Biochemist: Our target is a nucleotidyltransferase from an archaeon, possibly just one domain of it. Enzymes of this family transfer nucleotides onto other molecules. Target sequence: MNEVIDVLKEYSKAASSKLGKFTGILYGSMARGDYNIWSDIDFLVISDKLPENPLKRLEFLYSLTDTPIEVKGYTKNEFLKMIEKRNPLALDALVEGKVIVDDGFWQIAKNKFEEIKKKYELVKENKSWISLSMRRSFLKGQEKLPFTS
The binder is a 93-residue helical minibinder. Starting sequence: MEFEEIMDRMEKIVDRMFERVVKSGNEVRVIVLGLFREIVRVARRQMKERGYSEDEALQLFSIAFEVYRRVRRSEEPVDIEEVVEEVLNEEFG

Computed backbone of the complex, before any changes:
Amino acid sequence: MNEVIDVLKEYSKAASSKLGKFTGILYGSMARGDYNIWSDIDFLVISDKLPENPLKRLEFLYSLTDTPIEVKGYTKNEFLKMIEKRNPLALDALVEGKVIVDDGFWQIAKNKFEEIKKKYELVKENKSWISLSMRRSFLKGQEKLPFTS
Amino acid sequence: MEFEEIMDRMEKIVDRMFERVVKSGNEVRVIVLGLFREIVRVARRQMKERGYSEDEALQLFSIAFEVYRRVRRSEEPVDIEEVVEEVLNEEFG
């Protein structure tokens, strides 16, 4: 674990030369303390200075390391929209993620997450995120279907 | 941008990572990144054979990382071709 954190702090230092301050989150099995292999590093980078073009963004993010880190990058607005749409990566990172660096955005993201969690009554069931409120509404709609033959 | 152009640029990223690691002289990192590079090349070829689009091409690294994780977790020698095929089937059907 300490070696993983050191690798990600070194990565973050390299990234900051172009991004300035940003939010970097370790997530996935490594953040959960899973017994999976040491090479299972998932890193989330949130910055408004990331390239807009998807391929250029990948080129930037993967140019910063000589180890295989799975890195994903989003702007702040993109990440907030992911929370609003209940994207599992965003929800997992907010519950289980470990903060490596932060520019103050992570608290904003957590506040949005609590709003959305309450609105949809989100729970994690069998490794999947579900909305209890939407499930209830769907099941009530199914009860109203006609019994035709 | 075309599927092949995206794939060329992504493979170039991995090639440059490999070059830096080789110059560093870190033998463990050379082995790890060499395996990842091989996985990327196999995945690219199979994705091309399946006729995937530009959107799938942008997921090459996510696919390669999943394959890499399975290869590293296996207690037995694995056929990278078979693992790539399994991951593509699960991800894209």
What does the site look like?

Structural biologist: Its center is a target helix presenting Leu55, Leu58, Glu59 and Tyr62. Beside it are a loop from Thr65 to Ile69, a second loop from Ile37 to Asp40, and strand residues Asp42, Glu70 and Lys72. So it is a greasy, partly aromatic surface edged with acids. In the starting model, binder helices 1 and 3 make most of the contacts, and helix 2 reaches Pro68. Bear in mind that every structure and every outcome here is computed; nobody has made these binders or measured their binding.

Biochemist: The first step is Arg9His + Arg20Tyr + Phe61Tyr + Phe65His. Arg9 lies on Leu55 and pairs with Glu59, Arg20 hydrogen-bonds to the backbone of Thr65, Phe61 stacks on Tyr62, and Phe65 covers Tyr62, Pro68, Ile69 and Glu70. Would this variant be preferred over the baseline?

Structural biologist: No, the baseline is predicted to bind much better, and it stays. The model finds no reliable placement for the variant, so there are no new contacts to read. Losing two arginines near acids and putting a polar ring at 65 may both contribute, but the step can't separate them.

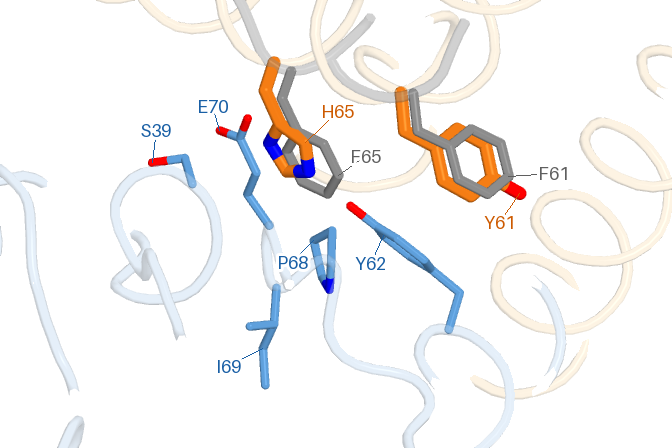
Close-up of Phe65His and Phe61Tyr, old side chains gray, new ones orange, with target residues Ser39, Tyr62, Pro68, Ile69 and Glu70 in blue. Each close-up shows one of several predicted models, with close polar atoms joined by dashes; the text goes by what most predictions agree on, which may be fewer bonds.

Biochemist: Next, Met17Ile + Phe65Met + Arg69Gln. Met17 only grazes Tyr62, Thr65 and Thr67. Phe65 is the broad contact we just described, and Arg69 pairs with Asp40 and Glu70. True or false: the binder no longer binds as well as the baseline?

Structural biologist: True; predicted binding falls sharply and the baseline holds. Again the docked arrangement is too uncertain to interpret. One plausible factor is that glutamine has no charge to offer the two acids, though the other changes could matter as much.

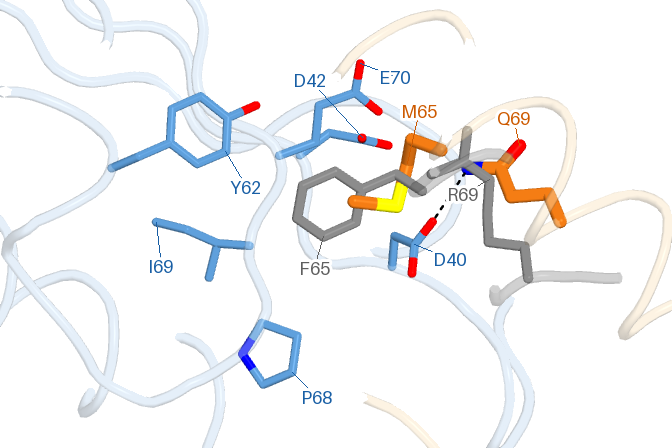
Close-up of Phe65Met and Arg69Gln, with target residues Asp40, Asp42, Tyr62, Pro68, Ile69 and Glu70.

Biochemist: Now Arg9Lys + Arg29Lys + Leu58His + Arg69Gln. Arg9 pairs with Glu59, Arg29 lightly touches Asp66 and Thr67, Leu58 sits on Pro54 and Leu55, and Arg69 pairs with Asp40 and Glu70. Is binding gained or reduced?

Structural biologist: Reduced, and by a wide margin in the prediction, so the baseline is unchanged. No trustworthy pose comes back. The two lysines keep their charge, so I'd look first at histidine, a polar ring replacing leucine on a greasy patch, and at the charge lost at 69. That is only an inference.

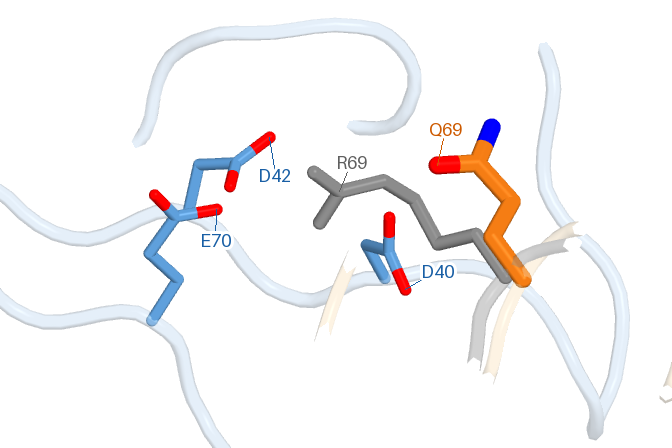
Close-up of Arg69Gln, with target residues Asp40, Asp42 and Glu70.

Biochemist: Then Ile6Phe + Ile13Arg + Arg29Lys. Ile6 rests on Leu55, Ile13 on Glu59 and Tyr62, and Arg29 is the same light contact as before. Should this combination be avoided?

Structural biologist: Yes, the modelled binding drops severely, and the baseline remains. The new contacts can't be assigned with any confidence. Arg13 may be a poor swap for a greasy side chain beside Tyr62, even with Glu59 close by, but the step doesn't isolate it.

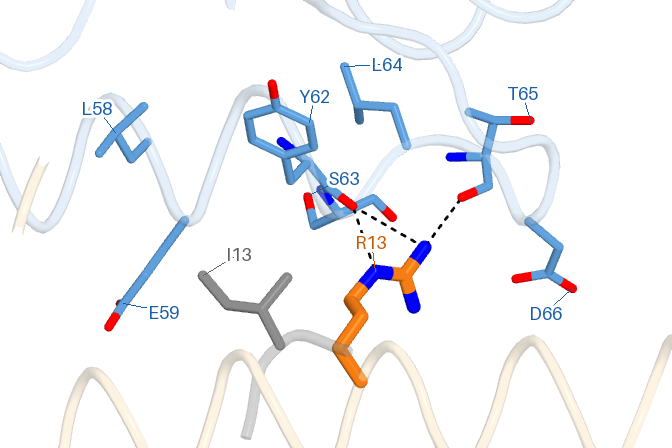
Close-up of Ile13Arg, with target residues Leu58, Glu59, Tyr62, Ser63, Leu64, Thr65 and Asp66.

Biochemist: Next is Val32Leu + Tyr68Phe. Val32 sits against Pro68 and Tyr68 against Ser39. Would this hurt the binder's grip on the target?

Structural biologist: No, it is predicted to improve it, so this becomes the new baseline. Phe68 now lies on Pro68, while Leu32 touches that proline only lightly. Probably the ring without its hydroxyl suits the proline better, though the two changes came together.

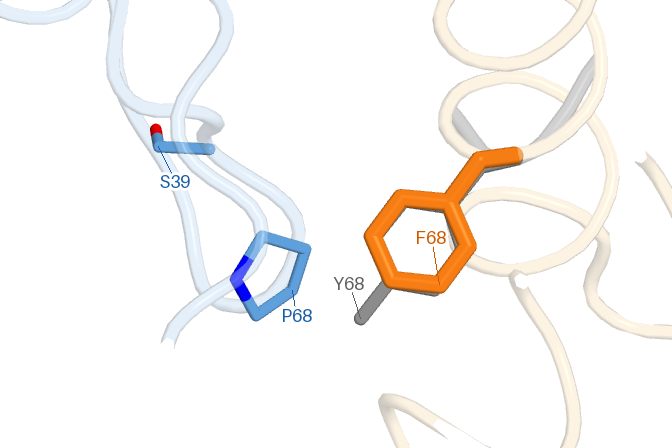
Close-up of Tyr68Phe, with target residues Ser39 and Pro68.

Biochemist: From that baseline, Arg9Asn + Ile13Arg + Phe61Trp. Arg9 pairs with Glu59, Ile13 covers Glu59 and Tyr62, and Phe61 stacks on Tyr62. Would the variant be preferred?

Structural biologist: No, the baseline comes out far ahead in the prediction. The variant's position on the target is unresolved. Asparagine is shorter and uncharged, so the pairing with Glu59 is presumably gone, but Arg13 and Trp61 are equally open to blame.

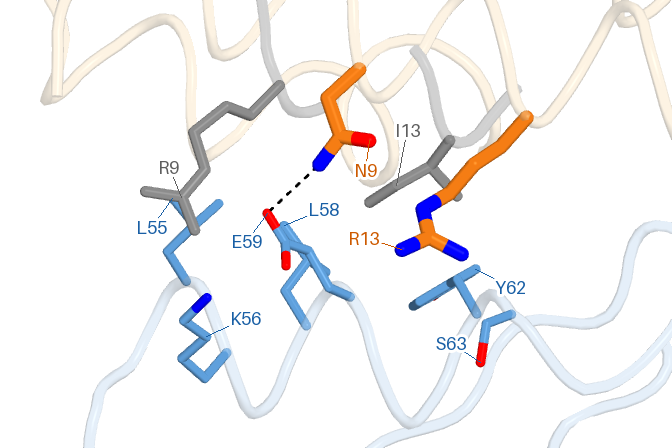
Close-up of Ile13Arg and Arg9Asn, with target residues Leu55, Lys56, Leu58, Glu59, Tyr62 and Ser63.

Biochemist: Something gentler: Ile13Val + Phe65Tyr + Arg69Lys. Ile13 and Phe65 hold their earlier contacts, and Arg69 now pairs with Asp40, Asp42 and Glu70. True or false: the target is no longer bound as well?

Structural biologist: True, and the predicted loss is large; the baseline stays. This time the model is readable. Val13 keeps Glu59 and Tyr62, Tyr65 loses Tyr62, and Lys69 keeps Asp42 and Glu70 but drops the charge pair with Asp40. Those losses look too small to explain the size of the fall.

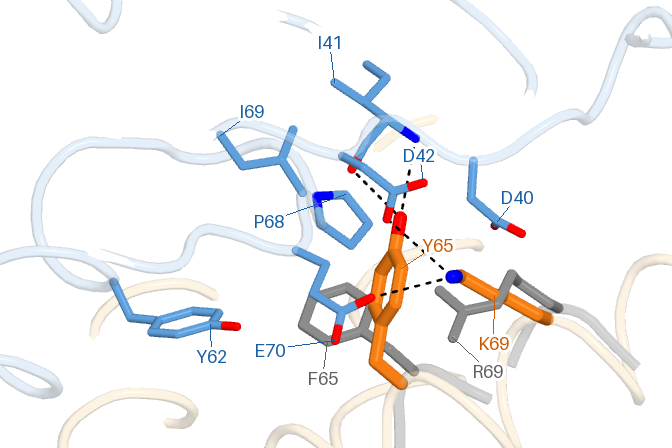
Close-up of Phe65Tyr and Arg69Lys, with target residues Asp40, Ile41, Asp42, Tyr62, Pro68, Ile69 and Glu70.

Biochemist: Now Val21Ala + Ser24Arg + Arg29Ile. Val21 sits on Asp66, Ser24 has no steady contact, and Arg29 only skims Asp66 and Thr67. Is binding gained or reduced?

Structural biologist: Gained, according to the prediction, and the baseline moves here. Arg24 forms a salt bridge with Asp66, Ile29 settles on Trp38 and Thr67, and Ala21 makes only a light touch. Nearby, Met17 closes on Tyr62 and Arg20 also reaches Ser63 and the backbone of Tyr62. A likely reason is that charge now faces the acid and grease faces the tryptophan, but the three changes share the credit.

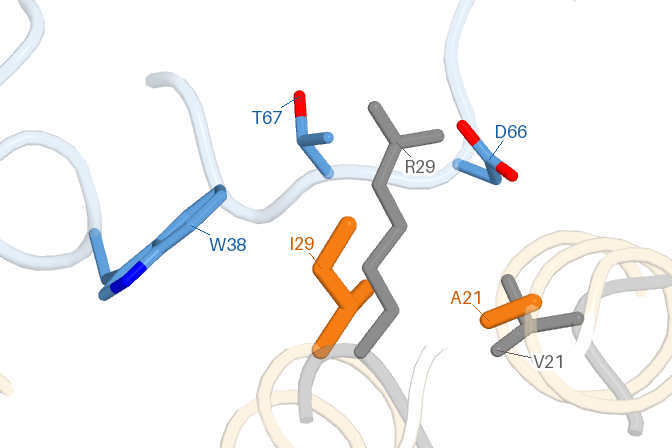
Close-up of Arg29Ile and Val21Ala, with target residues Trp38, Asp66 and Thr67.

Biochemist: Next, Met1Arg + Ile13Leu + Arg20Phe + Val28Glu. Met1 rests on Leu55, and Ile13 on Leu58, Glu59 and Tyr62. Arg20 hydrogen-bonds to the backbone of Tyr62 and Thr65, and Val28 barely reaches Trp38. Should this be avoided?

Structural biologist: Yes, a plain drop is predicted, and the baseline stands. Arg1 finds no steady partner, Leu13 trades Leu58 for Ser63, and Glu28 is as marginal as Val28 was. Phe20 lies on Asp66, and Met17 swings from Tyr62 to Asp66. Phenylalanine can't make the hydrogen bonds Arg20 made, which may be part of the cost.

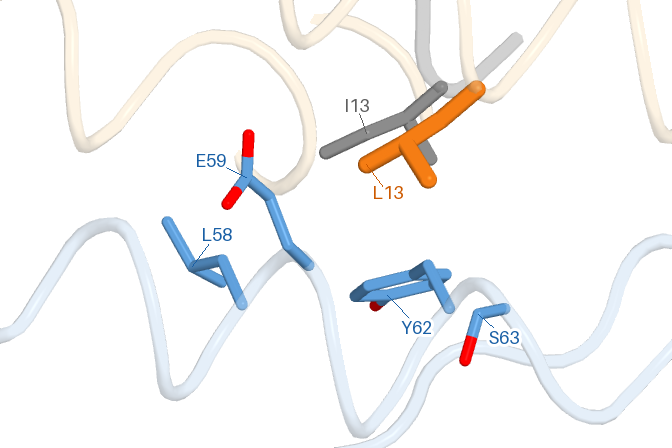
Close-up of Ile13Leu, with target residues Leu58, Glu59, Tyr62 and Ser63.

Biochemist: Then Ala21Leu + Ser62Gln. Ala21 lightly touches Asp66, and Ser62 hydrogen-bonds to Lys72. Would this hurt the grip?

Structural biologist: Yes, the model expects much weaker binding, so the baseline is kept. Gln62 makes only faint contact with Glu70 and Lys72, and Leu21 gains nothing. Arg20 turns to Asp66 and gives up Tyr62 and Ser63, and Met17 leaves Tyr62. The bulkier side chains may be disturbing their neighbors, but which one does so is unclear.

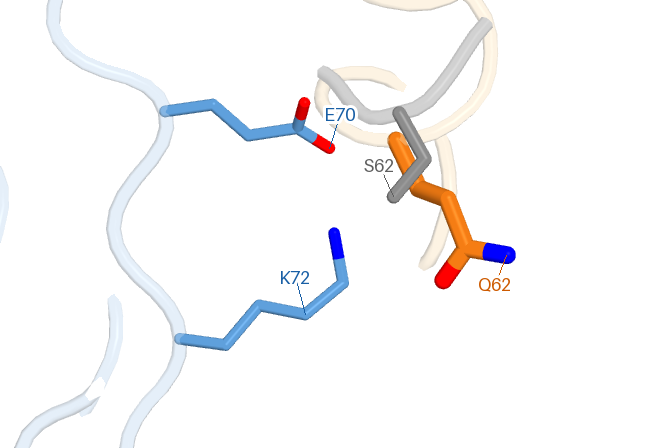
Close-up of Ser62Gln, with target residues Glu70 and Lys72.

Biochemist: Now Leu32Val + Phe61Met + Ser62His + Arg69Ala. Leu32 covers Trp38 and Pro68, Phe61 covers Tyr62, Ser62 bonds to Lys72, and Arg69 pairs with Asp42 and Glu70. Would you prefer it to the baseline?

Structural biologist: No, the baseline is predicted to be far stronger. Val32 and Met61 keep their contacts, and His62 switches its hydrogen bond to Glu70. Ala69 just brushes Asp40, since it has no charge to pair with the acids. Met17 and Arg20 also let go of Tyr62, so the loss can't be pinned on one change.

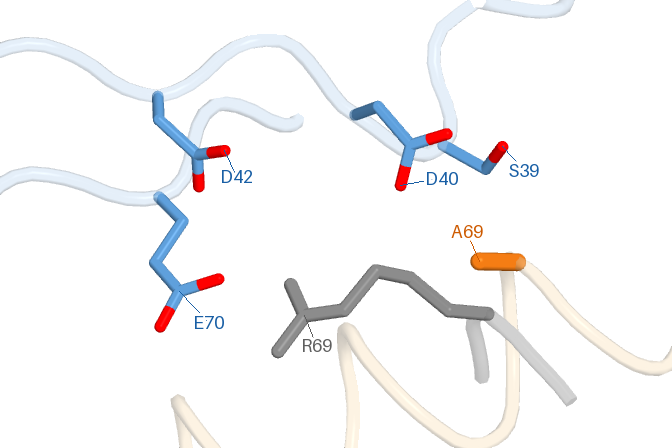
Close-up of Arg69Ala, with target residues Ser39, Asp40, Asp42 and Glu70.

Biochemist: Next, Met1Phe + Ile29Lys + Arg69Tyr + Arg72Gln. Met1 sits on Leu55, Ile29 on Trp38 and Thr67, and Arg69 pairs with Asp42 and Glu70. Arg72 lies on Ser39 and hydrogen-bonds to Asn36. True or false: it binds less well than the baseline?

Structural biologist: True, much less well by prediction, and the baseline is retained. The whole binder shifts on the target. Phe1 gains Asn53 and Pro54, but Lys29 barely meets Asp66, Tyr69 barely meets Ser39, and Gln72 holds nothing steadily. Removing two arginines from an acidic edge is a reasonable suspect.

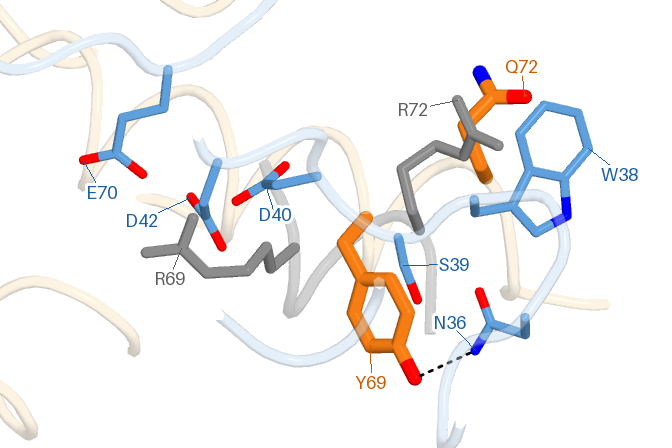
Close-up of Arg69Tyr and Arg72Gln, with target residues Asn36, Trp38, Ser39, Asp40, Asp42 and Glu70.

Biochemist: Then Met7Ala + Met10Leu + Ile13Val + Leu33Met. Met7 has no steady contact, Met10 skims Leu55 and Leu58, Ile13 covers Leu58, Glu59 and Tyr62, and Leu33 sits on Pro68. Gained or reduced?

Structural biologist: Gained, in the prediction, giving a new baseline. Leu10 now sits firmly on Leu55 and Leu58, Met33 spreads over Asp66, Thr67 and Pro68, and Val13 keeps Glu59 and Tyr62. Ala7 still touches nothing. Better greasy coverage probably helps, with no single change proven responsible.

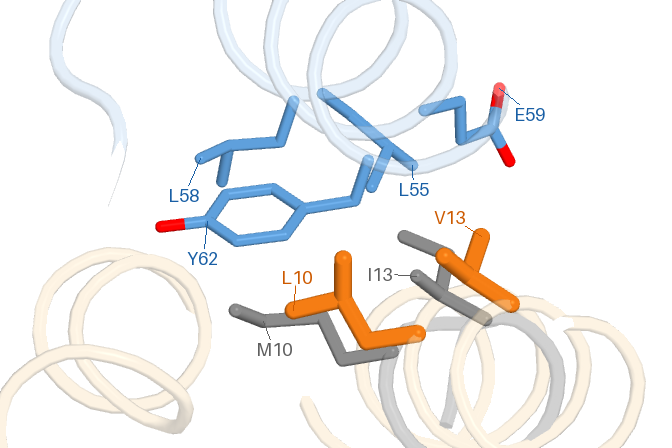
Close-up of Ile13Val and Met10Leu, with target residues Leu55, Leu58, Glu59 and Tyr62.

Biochemist: Next, Ile6Val + Asp8Gly. Ile6 rests on Leu55, and Asp8 has no steady contact. Should it be avoided?

Structural biologist: Not necessarily; it is predicted to be neutral, and the baseline is kept. Val6 still rests on Leu55 and Gly8 touches nothing, which fits an unchanged result.

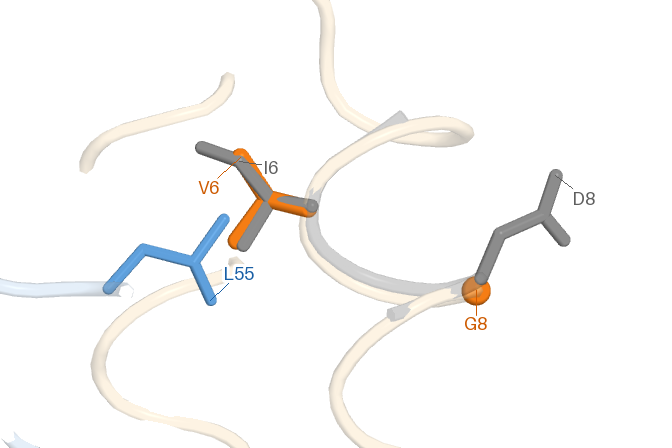
Close-up of Ile6Val and Asp8Gly, with target residue Leu55.

Biochemist: Now Leu32Arg + Arg69Gly. Leu32 covers Trp38 and Pro68, and Arg69 lies on Asp40 and pairs with Glu70. Would this weaken the grip?

Structural biologist: No, the predicted binding holds steady, and the baseline doesn't change. Arg32 keeps Pro68 but not Trp38, and Gly69 only brushes Asp40. Given the lost salt bridge, the contacts don't explain why nothing is lost overall.

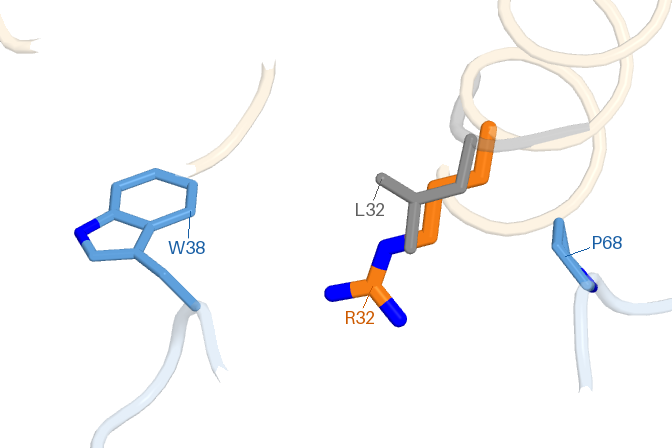
Close-up of Leu32Arg, with target residues Trp38 and Pro68.

Biochemist: And Leu10Phe + Arg24Lys + Ile29Arg. Leu10 sits on Leu55 and Leu58, Arg24 pairs with Glu10 and Asp66 of the target, and Ile29 sits on Thr67. Would this be preferred?

Structural biologist: No, the baseline is predicted to bind far better. Phe10 keeps both leucines, Lys24 keeps only Asp66, and Arg29 pairs with Glu10 and Asp66. Meanwhile Met17 and Arg20 lose Tyr62, and Leu58 loses Pro54. The added charge pairs apparently don't make up for that.

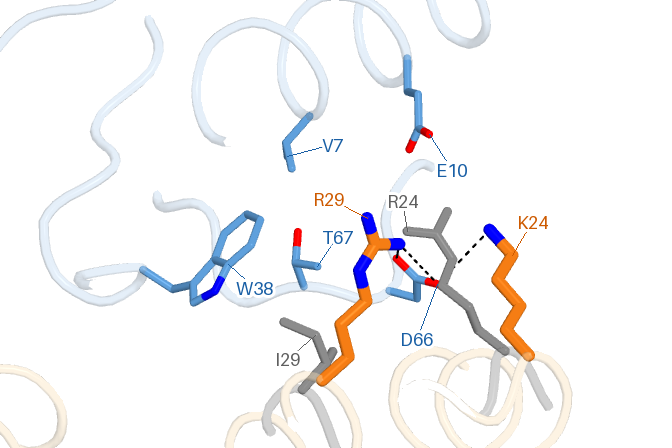
Close-up of Ile29Arg and Arg24Lys, with target residues Val7, Glu10, Trp38, Asp66 and Thr67.

Biochemist: So which design ends up on top?

Structural biologist: The one from the Met7Ala + Met10Leu + Ile13Val + Leu33Met step. It carries nine changes and is predicted to bind far better than the start. Final sequence: MEFEEIADRLEKVVDRMFERAVKRGNEVIVILMGLFREIVRVARRQMKERGYSEDEALQLFSIAFEVFRRVRRSEEPVDIEEVVEEVLNEEFG

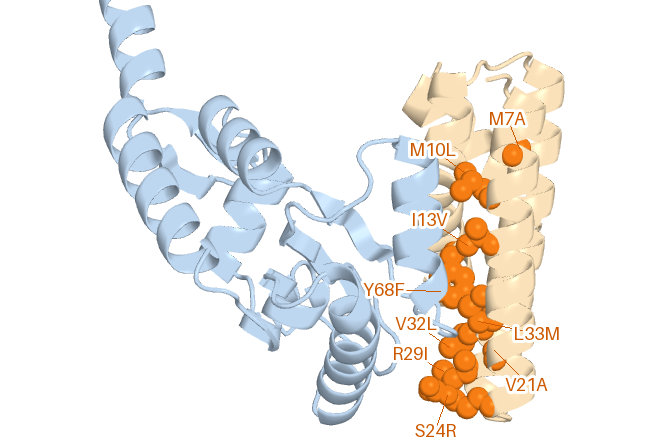
The whole final complex, target pale blue and binder pale orange, with the side chains that differ from the start as orange spheres.

Biochemist: What does this target want from a binder?

Structural biologist: The predictions favor greasy side chains of the right size over the target helix: Ile or Val at 6, Leu at 10, Ile or Val at 13, and Leu at 58. They favor Phe at 61 and 65 around Tyr62 and Pro68, since every replacement tried there, even Tyr, sat in a losing combination. Phe68 and Met33 also suit the proline loop.

Among polar positions, Arg9 faces Glu59, Arg20 holds the backbone after the helix, Arg24 meets Glu10 and Asp66, and Ser62 reaches Lys72. Each was replaced only in losing sets, so keeping them is the safer choice. Position 29 appears to prefer Ile, as every set with Lys or Arg introduced there lost.

Biochemist: And where should we stay doubtful?

Structural biologist: At 69, Arg pairs with acids and most replacements came in losing sets, yet Gly alongside Arg32 was neutral. Position 32 also looks tolerant. What to avoid is Arg at 13, polar rings on the greasy patch, and extra bulk at 21 or 62. Since nearly all of these changes came in groups, treat them as leanings to test one at a time.